A nanobody against a CSN8/PSMD8/EIF3K domain-containing protein

An arginine stands on a helix of the target, beside a patch of valine, leucine and tyrosine side chains, with charged residues around the rim. The target is a CSN8/PSMD8/EIF3K domain-containing protein from Lasiosphaeria ovina, possibly a single domain of it. All structures here are models, and every effect on binding is predicted from them, not measured.

Target sequence: MSLNAGRCSFEIKVVTLLGPSNLRCWEASLYCSLEAMRLEEYIEDMVGEPADDHAKEQWRSDRAFVKAVIYQSLSQPVQEKLAAYGWNPRTEKDPYVLFVLIKRVAPLITQQAAWSSIA

Starting nanobody, the first lead: QVQLVESGGGLVQAGGSLRLSCAASGRLESIADVGWFRQAPGKERDIVAAIFWKSDKTYYADSVKGRFTISRDNAKNTVYLQMNSLKPEDTAVYYCNADSRRRGLLYDYDSWGQGTQVTVSS

Backbone model:
Amino acid sequence: MSLNAGRCSFEIKVVTLLGPSNLRCWEASLYCSLEAMRLEEYIEDMVGEPADDHAKEQWRSDRAFVKAVIYQSLSQPVQEKLAAYGWNPRTEKDPYVLFVLIKRVAPLITQQAAWSSIA
Amino acid sequence: QVQLVESGGGLVQAGGSLRLSCAASGRLESIADVGWFRQAPGKERDIVAAIFWKSDKTYYADSVKGRFTISRDNAKNTVYLQMNSLKPEDTAVYYCNADSRRRGLLYDYDSWGQGTQVTVSS
């Protein structure tokens, strides 16, 4: 019964990151969501590639999943700022790098930019 | 606690070069990355470049790519920003700031040093 609860259709929602106004709430929401899936270590530090080939496949899958959860929680202004700063989902695979970059760029989003994305 | 001190700013003509330094002291084991930021008169502070402490991965704002290079010297615990082909629009106060790699919800977005002034005359 728990097999489908691991990663599929699980209704854990991270609040949408708008910018500096909700950065702390977003981070807490993200941490709690990942902790529920036992993936929170991917935003605490880089998780190195394991030596075992089977563990490598799980590691690649977990990294991609955490990166997707993080990226899908971002408002368009935050996504645009990341791209302008050179982050590229095709070349940067590490979710920790993404998480750290968000904390660098999100405080720089202006109130006007955040509001104009609502349309 | 990590303490960062910026230096190396000055007055330079357009097309010139400067090298900024960011000397780190304190609990260096906690550093995730070091970023350079700048704030021009009448503008918001913006990110310029970042270097990740463990991996040496680097990221640059589009406006400085190809002209600025961030690097570090582990022996001196210092991060550098080499600024080449400077333009008047690069005039700003430059700041460096480190982020933590440890678990926690608190991030030091309000802890900025005095910065170092860079002025590029045309």

Numbering is sequential along each chain, not by an antibody scheme.

1. Gly104→Phe changes a binder CDR3 residue that only grazes target Glu27. It is predicted to leave binding about unchanged. The ring reaches target Tyr31, but binder Tyr107 loses target Lys103, so gain and loss may cancel. The current lead stays.

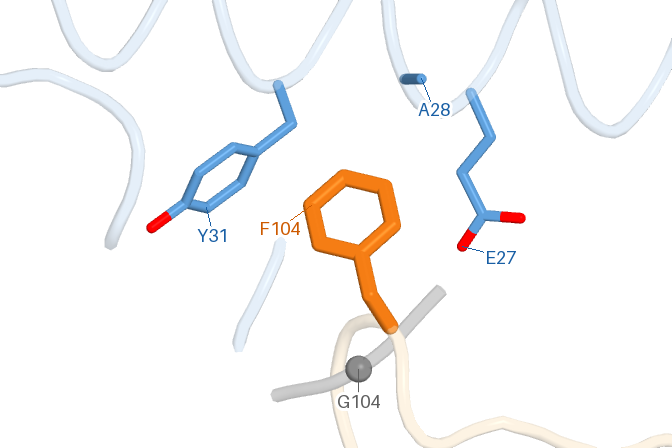
Gly104→Phe near target Glu27, Ala28 and Tyr31, with the old side chain gray, the new one orange and target residues blue. Here and below, any dashes link polar atoms that lie close in one sampled model; a bond that most other predictions lack is treated as absent in the text.

2. Phe52→Arg/Asp99→Asn alters a CDR2 ring lying against target Val97, Val100 and Leu101, and a CDR3 salt bridge to target Lys103. Of the current lead and this variant, the better predicted binder is the lead, by far. The variant finds no reliable placement. A charge on that hydrophobic patch is a plausible cause, though the two changes are not separated.

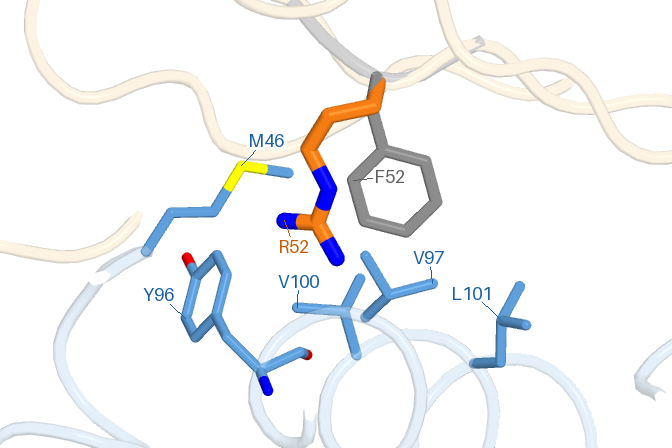
Phe52→Arg, with the variant laid onto the earlier pose, near target Met46, Tyr96, Val97, Val100 and Leu101.

3. Tyr107→Asp replaces a CDR3 ring resting on target Lys103. The expectation is that binding stays about the same. The aspartate finds no lasting partner, and binder contacts with target Lys81, Asp45 and Met46 also lapse. The contacts do not explain why this costs so little. The change is not kept.

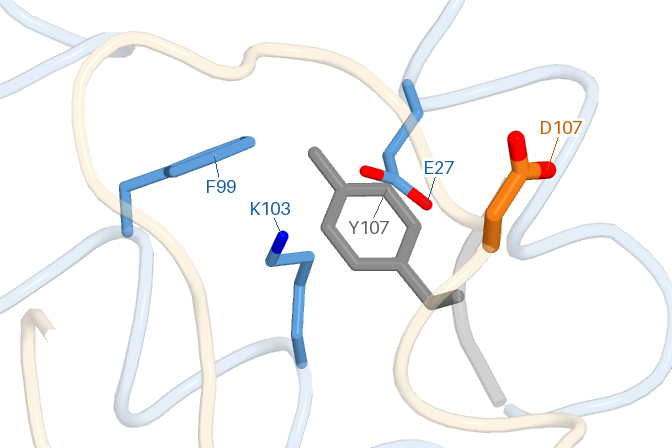
Tyr107→Asp near target Glu27, Phe99 and Lys103.

4. Tyr109→Leu removes a CDR3 ring that touches target Pro107. It makes little difference to predicted binding. The leucine has no steady contact, and binder Tyr107 leaves target Lys103, suggesting that neither tyrosine bears much load. The current lead is retained.

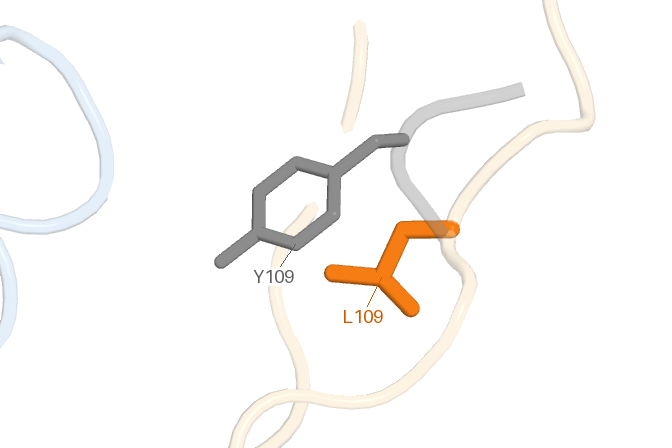
Tyr109→Leu, with the old binder laid onto the new pose and no target residue close enough to draw.

5. Asp99→Trp gives up the binder's salt bridge to target Lys103. Between lead and variant, the prediction favors the variant, which becomes the current lead. The indole lies against target Val100 and Lys103. Nonpolar contact may be worth more here than an ion pair, since charged groups pay a price for shedding water.

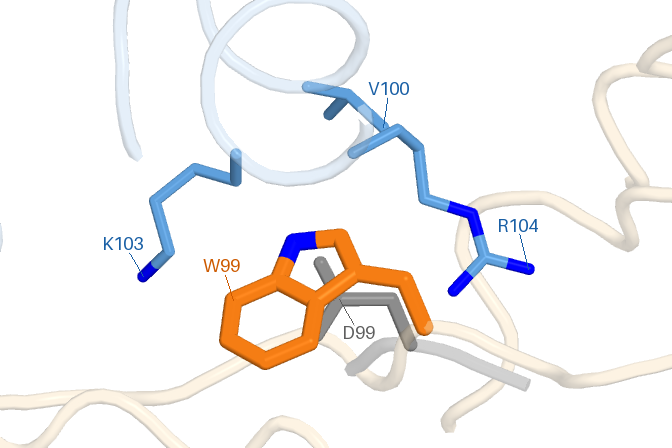
Asp99→Trp near target Val100, Lys103 and Arg104.

6. Phe52→Ala cuts the binder's ring on target Val97, Val100 and Leu101 back to a methyl group. Binding is expected to weaken greatly, and the change is dropped. No dependable pose emerges. Since no charge is introduced, losing the ring's hydrophobic surface seems enough to unseat the nanobody.

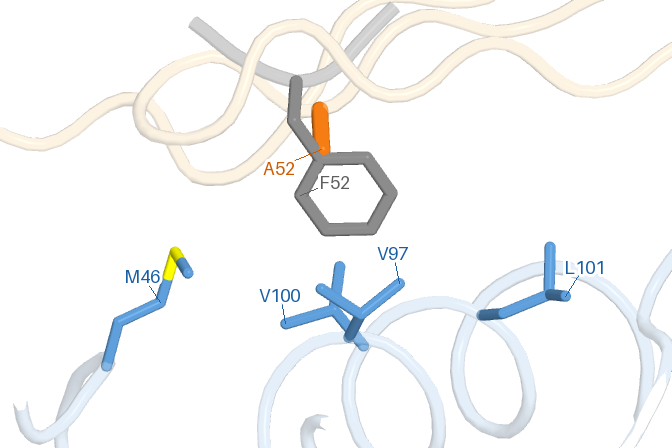
Phe52→Ala near target Met46, Val97, Val100 and Leu101.

7. Trp99→Gly removes the binder side chain covering target Val100 and Lys103. This strengthens predicted binding and is carried forward. Glycine merely brushes target Arg104, but binder Lys57, Asp62 and Leu106 gain contact with target Glu92, Ala84 and Ile43, respectively. Perhaps a freer CDR3 settles better, and tryptophan's benefit came partly from removing the aspartate.

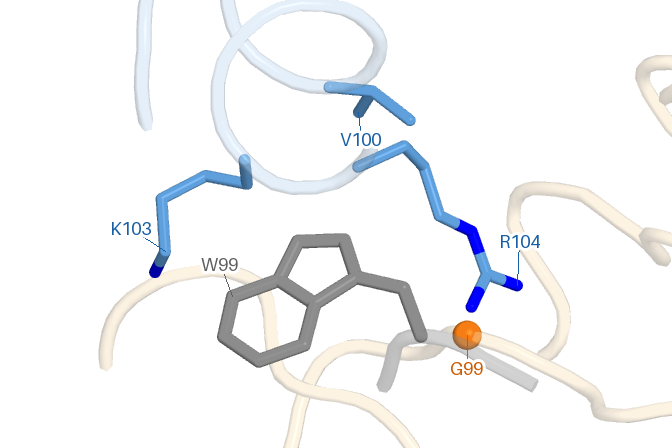
Trp99→Gly near target Val100, Lys103 and Arg104.

8. Leu106→Arg puts a charge at a CDR3 position nestled among target Glu27, Tyr31, Ile43, Glu44 and Phe99. Of the two designs, the stronger modelled binder is the current lead, which stays. The arginine only skims target Arg24 and Glu27, and smaller contacts shift elsewhere. It forms no salt bridge despite the nearby glutamates, so it probably bears a charge's cost without the reward.

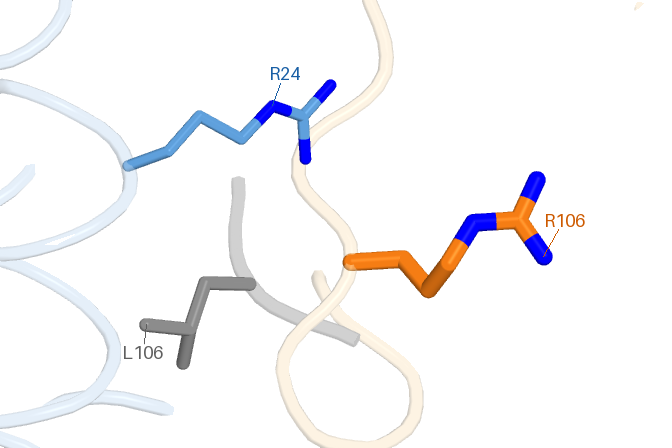
Leu106→Arg, with the old binder laid onto the new pose, near target Arg24.

9. Ala32→Arg/Asp33→Ile changes CDR1, where the alanine hardly reaches target Tyr96 and the aspartate touches target Val100 and pairs with target Arg104. The expectation is stronger binding, and this variant becomes the current lead. Binder Arg32 hydrogen-bonds to target Tyr96 and the Glu44 backbone and lies along Tyr96 and Val100, despite the like charge of target Lys103 nearby. Binder Ile33 rests on target Val100 and Arg104. Backbone hydrogen bonds to target Tyr85 and Arg104 are lost, but broader cover of the patch probably outweighs them. The credit belongs to the pair.

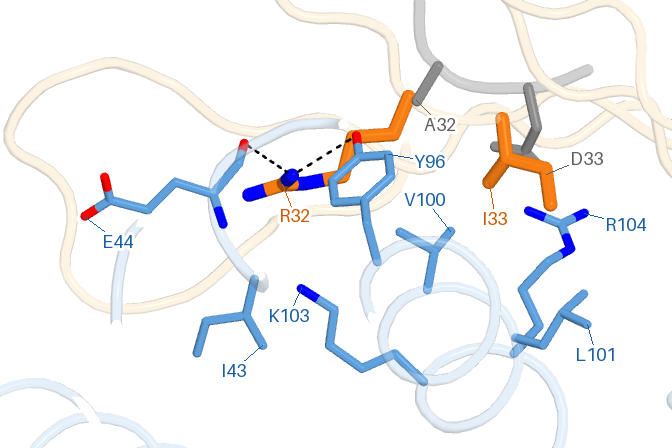
Ala32→Arg/Asp33→Ile near target Ile43, Glu44, Tyr96, Val100, Leu101, Lys103 and Arg104.

10. Arg32→Asn/Leu106→Phe shortens the binder side chain spanning target Glu44, Tyr96 and Val100, and enlarges a leucine that now only grazes target Glu27. The pair is predicted to weaken binding and is set aside. Of the arginine's contacts, asparagine keeps only the hydrogen bond to Tyr96, while the phenylalanine leans on Glu27. Lost reach at position 32 is a likely cause, but either change could contribute.

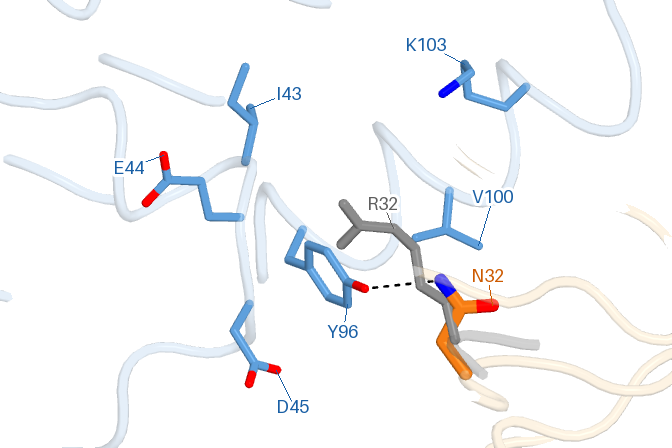
Arg32→Asn near target Ile43, Glu44, Asp45, Tyr96, Val100 and Lys103.

11. Gly99→Phe restores bulk where the binder just brushes target Arg104. Neither lead nor variant is clearly the better predicted binder, so glycine stays. The ring contacts target Lys103 and Arg104, and binder Arg101 and Asp110 gain salt bridges, but framework Phe37 and Ile47 lose their hold on target Arg104. Bulk here seems to exchange contacts more than add them.

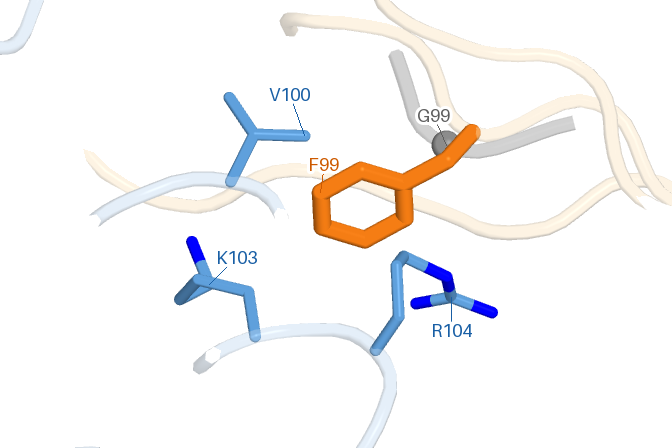
Gly99→Phe near target Val100, Lys103 and Arg104.

12. Leu106→Arg returns in the present lead, where the binder's leucine scarcely meets target Glu27. Binding is expected to be far weaker, and leucine is kept. The arginine hovers by target Glu27 and Lys103, and binder Tyr107 loses target Arg24. An unpaired charge may again be at fault, though these small contact changes do not explain so large a drop.

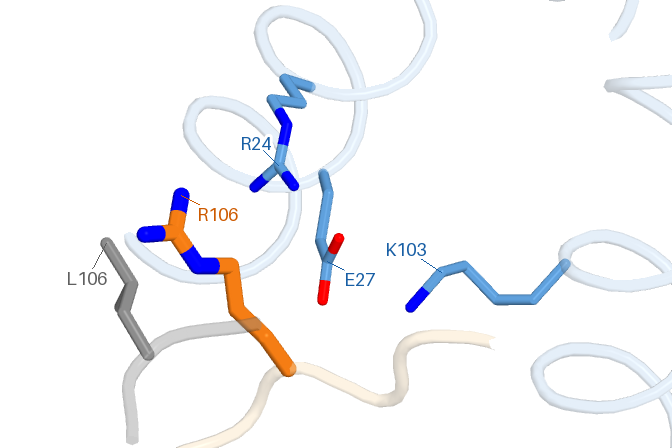
Leu106→Arg, with the old binder laid onto the new pose, near target Arg24, Glu27 and Lys103.

13. Ile33→Thr/Ser55→Arg alters the binder's contact with target Val100 and Arg104, and a CDR2 serine touching target Met46. This greatly weakens predicted binding and is discarded. Threonine keeps Val100 but not Arg104, while the new arginine still touches Met46. Binder Arg32 also loses its bond to target Glu44, and binder Phe37 leaves target Arg104. Thinner nonpolar cover may matter, but the blame cannot be divided.

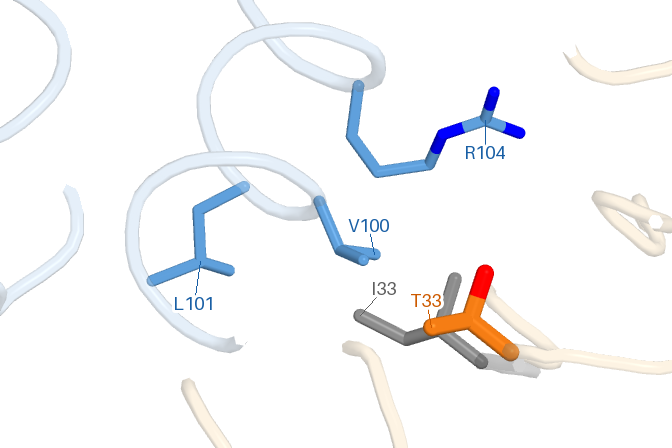
Ile33→Thr near target Val100, Leu101 and Arg104.

14. Phe52→Gln swaps in an amide for the binder's ring, which now spans target Tyr96, Val97, Val100 and Leu101. Of the two designs, the current lead is by far the better predicted binder and remains. The variant cannot be placed with confidence. A flexible polar side chain appears to be no substitute for a flat hydrophobic face.

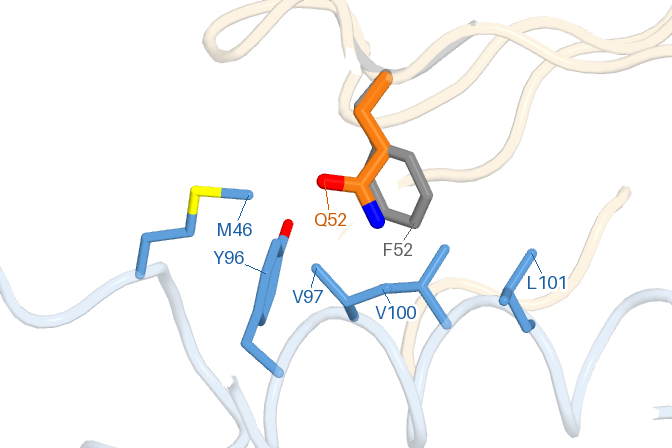
Phe52→Gln, with the variant laid onto the earlier pose, near target Met46, Tyr96, Val97, Val100 and Leu101.

15. Ile33→Glu puts an acid where the binder rests on target Val100 and Arg104. The expectation is weaker binding, so isoleucine stays. Glutamate keeps Val100 and forms a salt bridge with Arg104, but binder Arg32 trades its hydrogen bonds to target Glu44 and Tyr96 for a pairing with target Asp45, which binder Lys54 loses. This single change suggests that position 33 prefers nonpolar contact even beside an arginine.

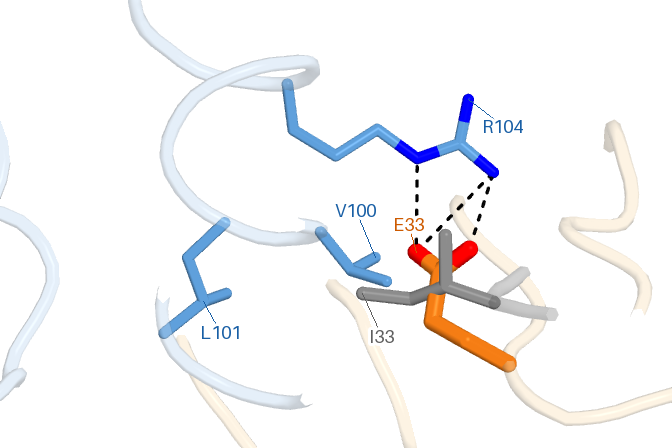
Ile33→Glu near target Val100, Leu101 and Arg104.

16. Phe52→Ile places a branched aliphatic side chain where the binder's ring covers target Tyr96, Val97, Val100 and Leu101. It weakens predicted binding and is not adopted. The nanobody still docks and gains contacts at the rim, but isoleucine reaches only Val97. Hydrophobic bulk seems to preserve the pose, while covering the patch takes the ring's breadth.

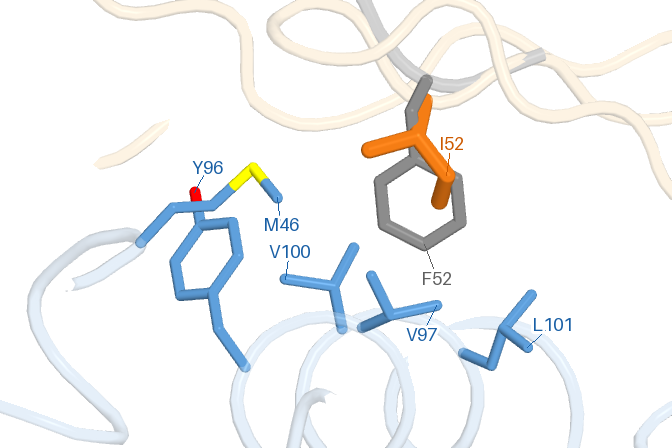
Phe52→Ile near target Met46, Tyr96, Val97, Val100 and Leu101.

The best design overall is variant 9, carrying Ala32→Arg/Asp33→Ile/Asp99→Gly. It is predicted to bind far better than the start, with a confidently modelled interface.

Final sequence: QVQLVESGGGLVQAGGSLRLSCAASGRLESIRIVGWFRQAPGKERDIVAAIFWKSDKTYYADSVKGRFTISRDNAKNTVYLQMNSLKPEDTAVYYCNAGSRRRGLLYDYDSWGQGTQVTVSS

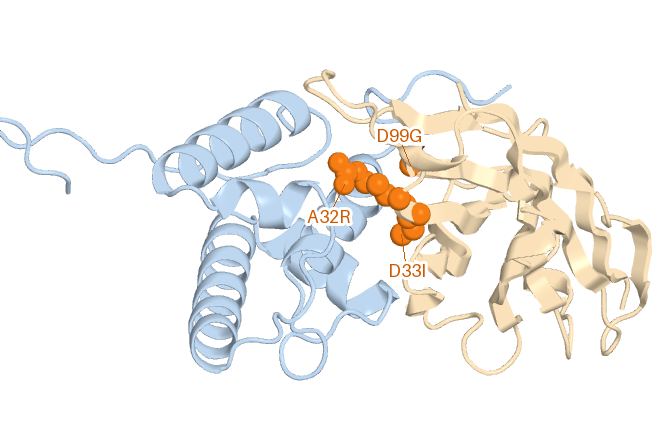
The final complex, with the target pale blue, the binder pale orange and side chains that differ from the start as orange spheres.

The predictions favor, above all, covering the target's Tyr96, Val97, Val100 and Leu101 patch. Binder position 52 needs a broad hydrophobic side chain, and phenylalanine is the best of those tried. Beside it, the favored pair is a long, hydrogen-bonding Arg32 and a nonpolar Ile33. At position 99, glycine or an aromatic ring is preferred to the starting aspartate.

Binder Phe37, Ile47 and Tyr59 extend the modelled contact over target Tyr85, Leu101, Arg104 and Leu108. At the rim, binder Asp46, Lys54 and Lys57 pair with target Lys81, Asp45 and Glu92, respectively. None of these binder positions is tested directly. The changes tried at binder positions 104, 107 and 109 matter little.

The predictions argue against small or polar residues at binder position 52, arginine at 106, and acids at 33 or 99. Target Lys103 and Arg104 invite salt bridges, but from positions 33 and 99 the models favor meeting them with uncharged residues.